The target is a HEAT repeat domain-containing protein from Neisseriaceae.

Target sequence: MTDKSKTEKLISSDDKQSVIDGILDMVFNSKAYEVPWISEKLMELSKNKDLDIAGLSLTCFGHLARLHSNIGDYDKVIPLLHSKQDDPELQGRAEDALEDISLFLSENH

Starting nanobody, numbered sequentially along the chain: QLQLVESGGGLVQAGGSMRLSCAASRNIDNYDMGWHRQAPGKQRELVAKIIFEVTDYADSVKGRFTISRDNTKNTVYLQMNSLKVEDTAVYYCAAENLVTGEGYWGQGTQVTVSS

The two are predicted to dock like this:
């Protein structure tokens, strides 16, 4: 991510666009060693009442898998994604993430 | 809401090169952009995708095809080199809004590789 302190302020903002910008920066400008921290922030953001923020946070686990072959704490992330498959508003986002994870986290390499 | 128009397809000899273009009707900065193809009697398959500067390719095209984007022109490209007869297909541009998850498809452009 470009600047961790700036990213933390963005994702904690009351402004929807600031939160989205923060999520996109922390994921798509991520370094491999940052994945555990990013993964924890995505899990927190997936509970956001805004469906775009929550949905983006879920699909970003798929992007982490693509970028780093690593989604952080697998034993927490996978149950979280499965729990969203019963949510009619978020199920598609969770399914997209699970597909990417299956494709890019092959064989636990 | 987002329109995608492919161009650049046609007939090419095996071993030749071709460049496809996909023009978007609006800004594509926050879109996952990609190329898919569908050969006769086959399912549509992913060829290449690009999110910001990150690219990914189907194994069958790695080292031969290159996806790129010019956000100032709202355009995505597919450079296809060392073309093979099995690359013959209709090529589709696809876009997915990273924020909303909404997806869009172009109408496709035919690529025919003759031996």
């Amino acid at each position: 991510m470009t600047d961790k302190s700036k990213t933390e302020k963005l994702i904690s903002s009351d402004d929807k666009q600031s939160v989205i910008d923060g999520i996109l920066d922390m994921v798509f400008n991520s370094k491999a060693y940052e994945v555990p921290w990013i993964s924890e922030k995505l899990m927190e953001l997936s509970k956001n009442k805004d469906l775009d923020i929550a949905g983006l946070s879920l699909t970003c686990f798929g992007h982490l898998a693509r970028l780093h072959s690593n989604i952080g704490d697998y034993d927490k992330v996978i149950p979280l994604l499965h729990s969203k498959q019963d949510d009619p508003e978020l199920q598609g986002r969770a399914e997209d993430a699970l597909e990417d994870i299956s494709l890019f986290l092959s064989e636990n390499h | 809401q987002l329109q995608l128009v492919e161009s650049g397809g046609g007939l090419v000899q095996a071993g030749g090169s071709m460049r496809l273009s996909c023009a978007a009707s609006r800004n594509i900065d926050n879109y996952d952009m990609g190329w898919h193809r569908q050969a006769p009697g086959k399912q549509r398959e992913l060829v290449a995708k690009i999110i910001f500067e990150v690219t990914d390719y189907a194994d069958s095209v790695k080292g031969r095809f290159t996806i790129s984007r010019d956000n100032t022109k709202n355009t995505v490209y597919l450079q296809m080199n060392s073309l093979k007869v099995e690359d013959t297909a209709v090529y589709y541009c696809a876009a997915e809004n990273l924020v909303t998850g909404e997806g869009y498809w172009g109408q496709g452009t035919q690529v025919t590789v003759s031996s």

Nothing here has been measured in a laboratory: all structures and effects on binding are computed predictions.

What happens with F52->Q, which puts a polar amide in place of a CDR2 ring that rests against the target's F28?

Result: The mutation is predicted to diminish binding, so the starting design remains the current lead. Q52 still lies against F28, but an amide is probably a poorer partner for that nonpolar ring than another aromatic ring is.

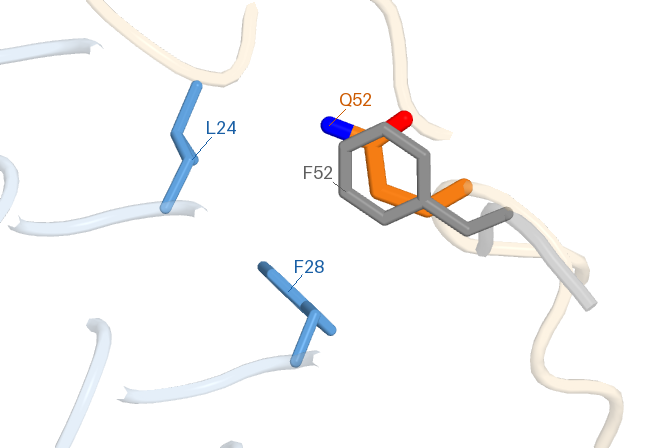
F52->Q beside target L24 and F28, with the old side chain in gray, the new one in orange and target residues in blue. Each close-up shows one of several predicted models, with close polar atoms joined by dashes; the text goes by what most predictions agree on, which may be fewer bonds.

In CDR3, V99 sits against the target's I20 and D52 and makes a backbone hydrogen bond to its R93. What does one more carbon do in V99->L?

Result: Predicted binding is sharply reduced, and valine stays. The candidate cannot be placed reliably on the target, so there are no new contacts to read. The site may fit a short, beta-branched side chain too closely to accept leucine.

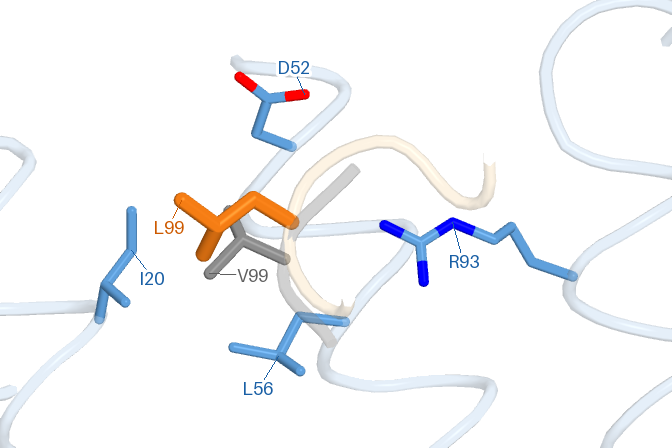
V99->L with target residues I20, D52, L56 and R93.

G101, also in CDR3, only grazes the target's R93. How does the nanobody respond when G101->T gives it a side chain there?

Result: Predicted binding is essentially unchanged, and the mutation is not carried forward. T101 does settle against R93, so an added contact need not bring a net gain.

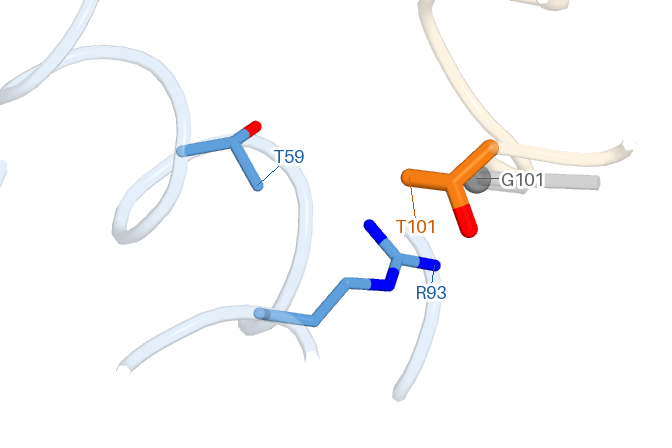
G101->T near target T59 and R93.

Return to the binder's F52 and its contact with target F28. What about F52->M, which is nonpolar and flexible?

Result: The predicted effect is negative, and the current lead stands. M52 keeps the F28 contact, and the binder's I51 gains one with target H63. Since glutamine and methionine both fall short, the flat aromatic ring seems to matter beyond hydrophobicity alone.

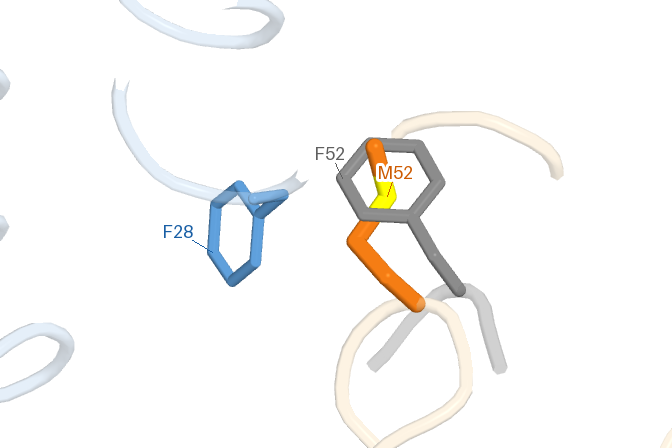
F52->M next to target F28.

Suppose the binder's V99, which meets target I20, D52 and R93, becomes polar at a similar size. What follows from V99->N?

Result: This is expected to reduce affinity greatly, and it is dropped. No trustworthy binding arrangement emerges. Taken with the leucine candidate, this suggests that position 99 needs both compact shape and nonpolar character beside I20.

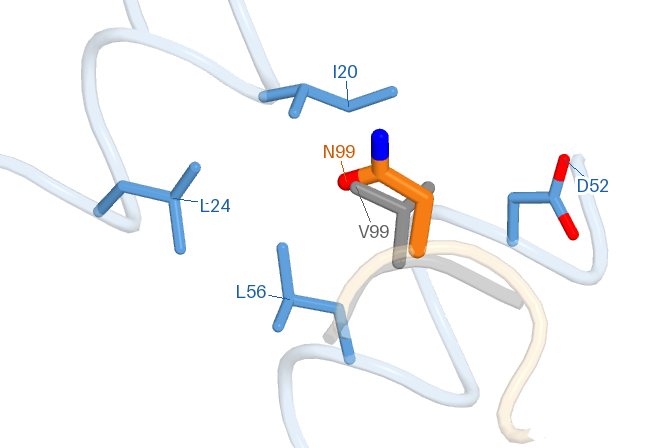
V99->N laid onto the earlier design's pose, with target I20, L24, D52 and L56.

L98 in CDR3 makes only glancing contact with the target's F28, L56, T59, H63 and R93. What comes of shortening it with L98->V?

Result: Predicted binding is reduced, so leucine is retained. The candidate's position on the target is uncertain, and those light contacts do not explain the loss well. Leucine may help to support the shape of the loop.

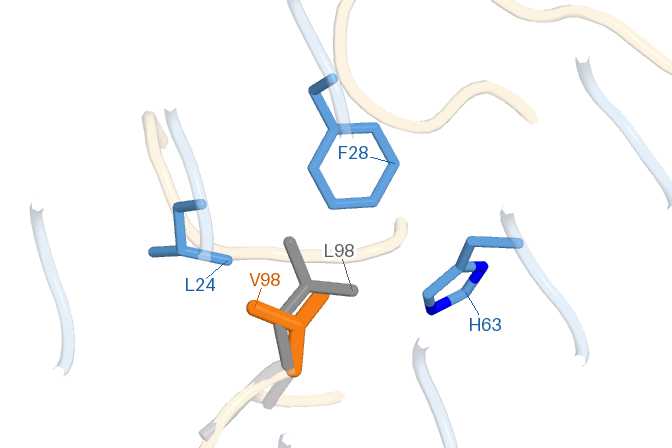
L98->V among target L24, F28 and H63.

What if G101->P stiffens CDR3 at the glycine that brushes the target's R93?

Result: The predicted effect is strongly negative, and glycine remains. No dependable complex is obtained. Because threonine is tolerated here, simply having a side chain is unlikely to be the trouble. Proline restricts backbone angles and lacks an amide hydrogen, either of which could distort the loop.

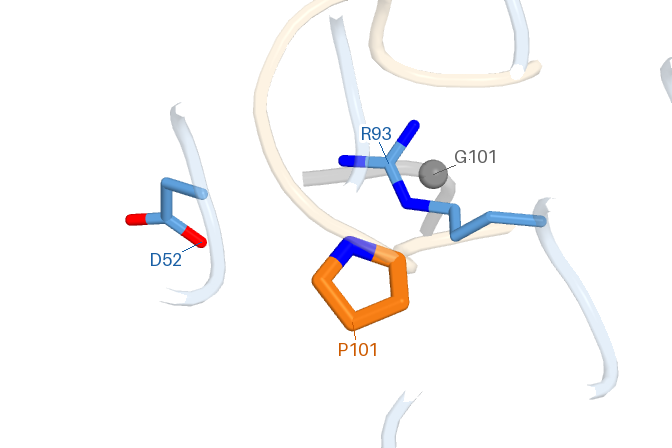
G101->P with target D52 and R93.

In CDR2, V54 leans on the target's L67 and makes a backbone hydrogen bond to its R66. What does an aromatic ring do here, in V54->F?

Result: The mutation is predicted to boost binding, and this candidate becomes the current lead. F54 keeps the L67 contact and also reaches target F28, although the backbone hydrogen bond is no longer seen. Spanning two nonpolar residues probably buries more hydrophobic surface than valine can.

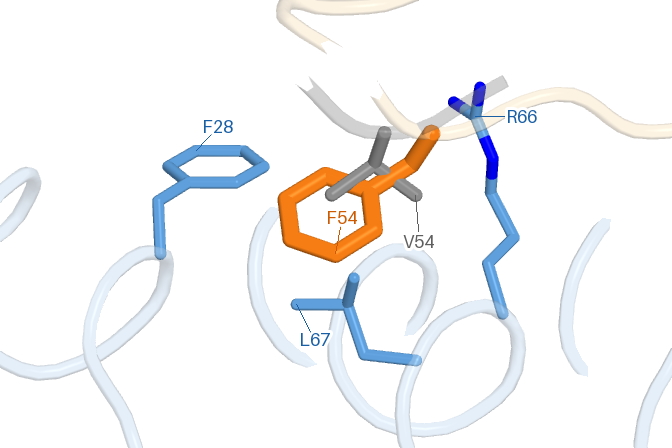
V54->F with target F28, R66 and L67.

The binder's F54 now touches both F28 and L67 of the target. How does the larger ring system of F54->W compare?

Result: Tryptophan is expected to reduce affinity, so F54 is kept. W54 contacts target R66 and L67 but gives up F28. The current lead's salt bridges from binder D32 and D56 to R66 also disappear, as does the like-charge approach of binder K49 to it. The bulkier indole may be rearranging the surroundings of that arginine.

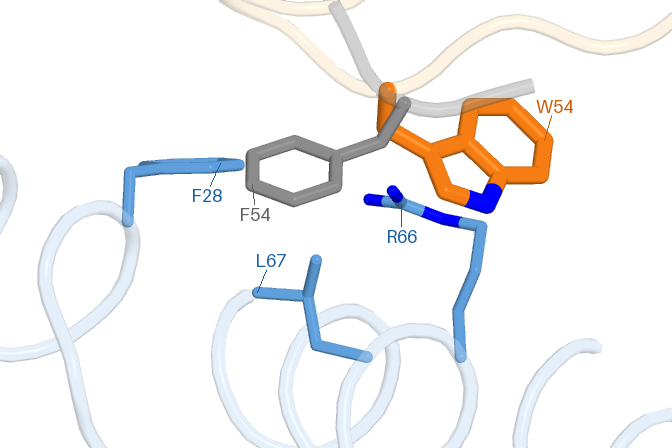
F54->W alongside target F28, R66 and L67.

In the current lead, L98 lightly touches the target's L56, H63 and R93. What would a negative charge do there, through L98->D?

Result: Predicted binding falls steeply, and the mutation is discarded. The candidate has no well-defined placement, so any explanation is tentative. With valine also behind, leucine's length and nonpolar character both appear useful, and aspartate may be costly to shield from water.

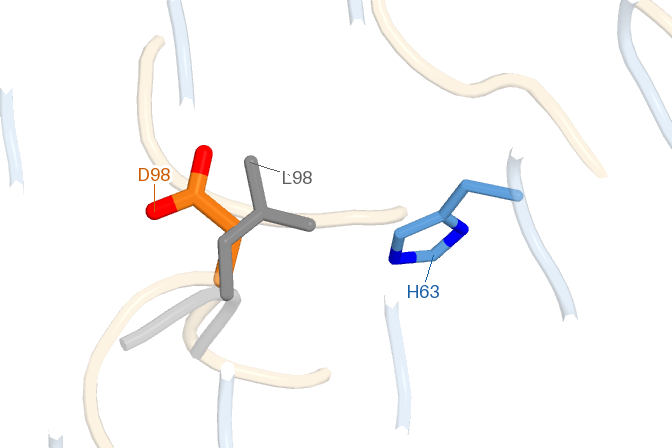
L98->D laid onto the earlier design's pose, with target H63.

D56 in CDR2 forms a salt bridge with the target's R66 and lies against its F104. What happens when D56->E carries the same charge one carbon farther out?

Result: Predicted binding is improved, and E56 joins F54 in the current lead. Glutamate keeps both contacts, while binder D32 loses its salt bridge to R66. The contacts alone do not explain the gain, though the longer side chain may reach the arginine with less strain.

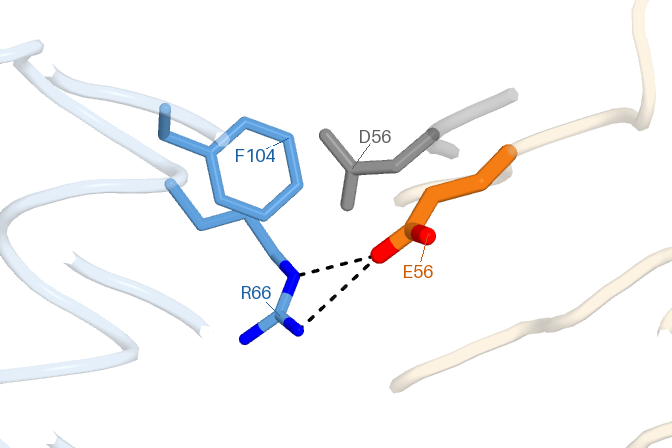
D56->E with target R66 and F104.

With the binder's E56 paired to target R66 and touching target F104, what is the effect of reversing its charge by E56->R?

Result: The reversal is predicted to diminish binding severely, and glutamate stays. R56 still touches F104, but its position no longer supplies a salt bridge, and the return of the bridge from binder D32 to R66 does not compensate. A positive side chain near R66 probably trades attraction for repulsion.

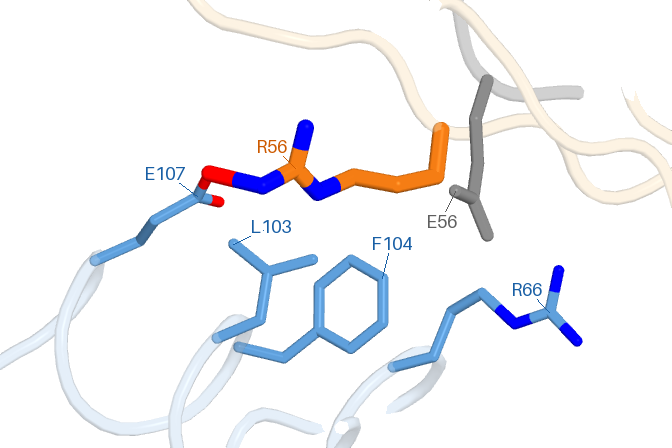
E56->R with target R66, L103, F104 and E107.

I51 in CDR2 nestles against the target's F28 and R66. What does removing a single carbon do in I51->V?

Result: A large drop in affinity is predicted, and the current lead keeps isoleucine. V51 touches the same two residues, but binder E56 loses its salt bridge to R66. Binder D32 regains its own bridge, and binder L98 picks up target L24. These shifts do not readily explain so large a loss; perhaps isoleucine fills a space that valine leaves partly empty.

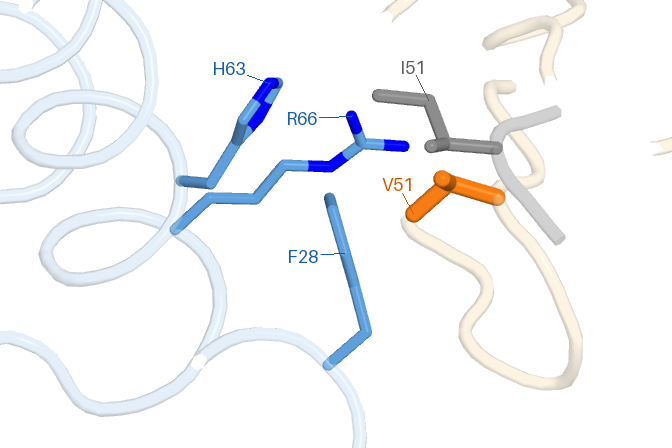
I51->V amid target F28, H63 and R66.

T100 in CDR3 is just within reach of the target's D52 and R93. How does an imidazole ring fare there, in T100->H?

Result: Predicted binding is much reduced, so threonine is retained. H100 presses against D52 and hydrogen-bonds to it, which looks favorable and leaves the outcome unexplained. One possibility is that fitting the ring disturbs the loop around the binder's neighboring V99.

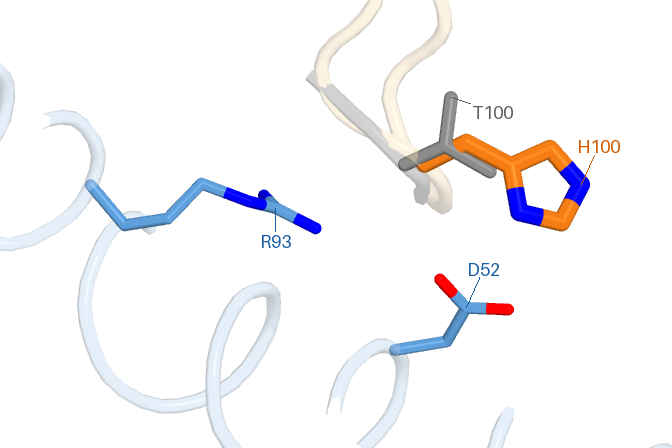
T100->H near target D52 and R93.

Over in CDR1, N30 skims the target's L24. What do you expect from the long, positively charged side chain of N30->R?

Result: The mutation is expected to enhance affinity, and R30 enters the current lead. It forms a salt bridge with target D21 and makes fuller contact with L24. Arginine likely suits this spot because its hydrocarbon stem can lie along the leucine while its charged tip meets the aspartate.

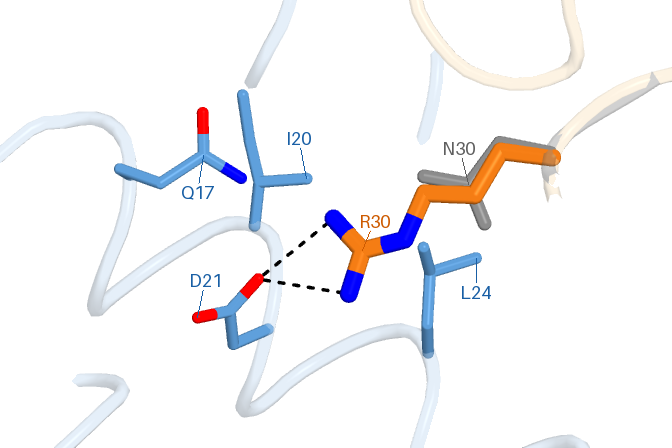
N30->R with target Q17, I20, D21 and L24.

K49 in CDR2 lies close to the target's R66, and both are positive. What happens when K49->D makes the binder's residue shorter and acidic?

Result: The predicted effect is positive, and this candidate takes over as the current lead. D49 forms a salt bridge with R66, and binder F54 gains a backbone hydrogen bond to the same residue. Binder E56 now rests against R66 without a salt bridge. Replacing a repulsion with an attraction is the likely source of the gain.

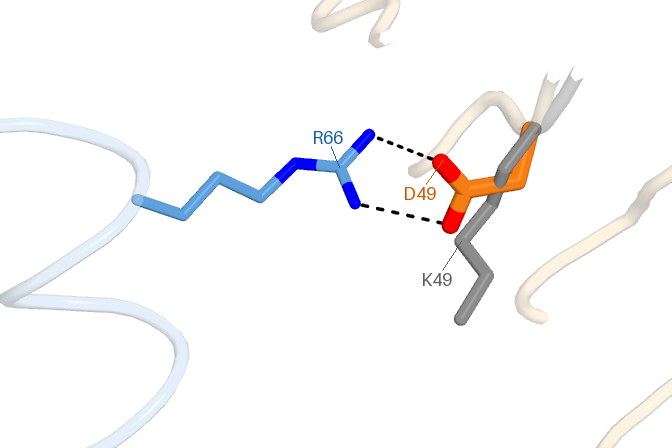
K49->D beside target R66.

The binder's I51 still contacts F28 and R66 of the target. What does a large aromatic side chain bring in I51->Y?

Result: Tyrosine is predicted to diminish binding greatly and is not adopted. The modelled complex is too uncertain to interpret. With smaller valine and larger tyrosine both far behind, this position seems to demand a close match in size and shape.

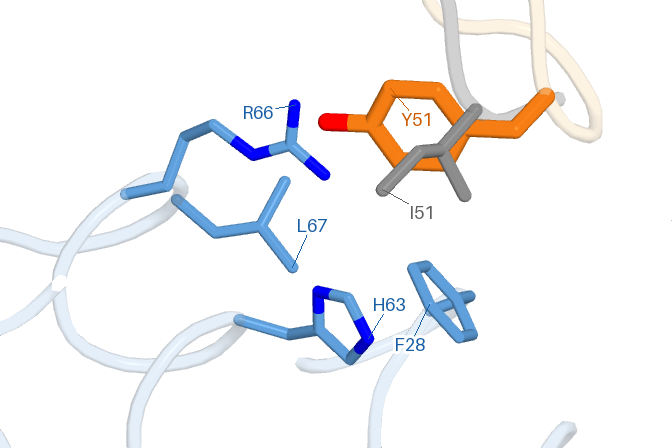
I51->Y with target F28, H63, R66 and L67.

In the current lead, T100 makes a backbone hydrogen bond to the target's R93. What follows from trimming its side chain with T100->A?

Result: Predicted binding is reduced, and threonine stays. A100 preserves the hydrogen bond, so the contacts offer no explanation. Given the histidine candidate as well, threonine's small, branched side chain may help hold CDR3 in a suitable conformation.

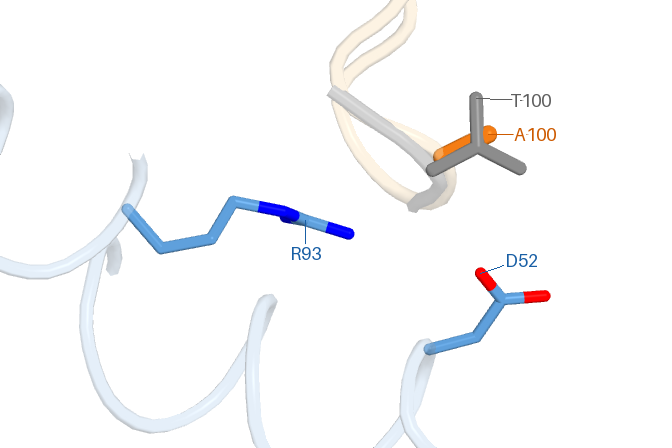
T100->A with target D52 and R93.

The best design overall carries N30->R, K49->D, V54->F and D56->E. Its predicted binding is greatly improved over the start, and its interface is modelled with confidence.

Final sequence: QLQLVESGGGLVQAGGSMRLSCAASRNIDRYDMGWHRQAPGKQRELVADIIFEFTEYADSVKGRFTISRDNTKNTVYLQMNSLKVEDTAVYYCAAENLVTGEGYWGQGTQVTVSS

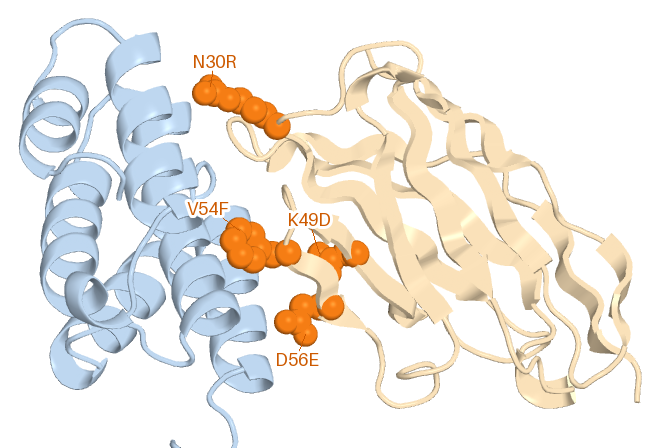
The whole final complex, with the target in pale blue, the binder in pale orange and the side chains that differ from the start as orange spheres.

What, then, does this target want from a binder? On the nonpolar helical surface around target F28 and L67, the predictions favor closely fitted hydrophobic side chains from CDR2: isoleucine at 51 and phenylalanine at both 52 and 54. Around target R66 they favor acidic binder residues, with aspartate at 49 supplying the salt bridge and glutamate at 56 lying against R66 and target F104. In CDR1, they favor arginine at 30, which engages both D21 and L24 of the target.

In CDR3, the predictions favor keeping the starting residues. Compact V99 meets target I20 and D52, and both V99 and T100 make backbone hydrogen bonds to target R93. Binder L98 is preferred to valine or aspartate despite its light contacts, while position 101 accepts glycine or threonine. The binder's E96 remains near the like-charged D96 of the target, a pairing that no candidate tests.

The predictions argue against positive charge at binder positions 49 and 56, losing the ring at 52, enlarging it at 54, and proline at 101. They also disfavor resizing the side chains at 51, 99 and 100 or making 99 polar. At 51 and 99, a difference of just one carbon is enough for a large predicted loss of binding.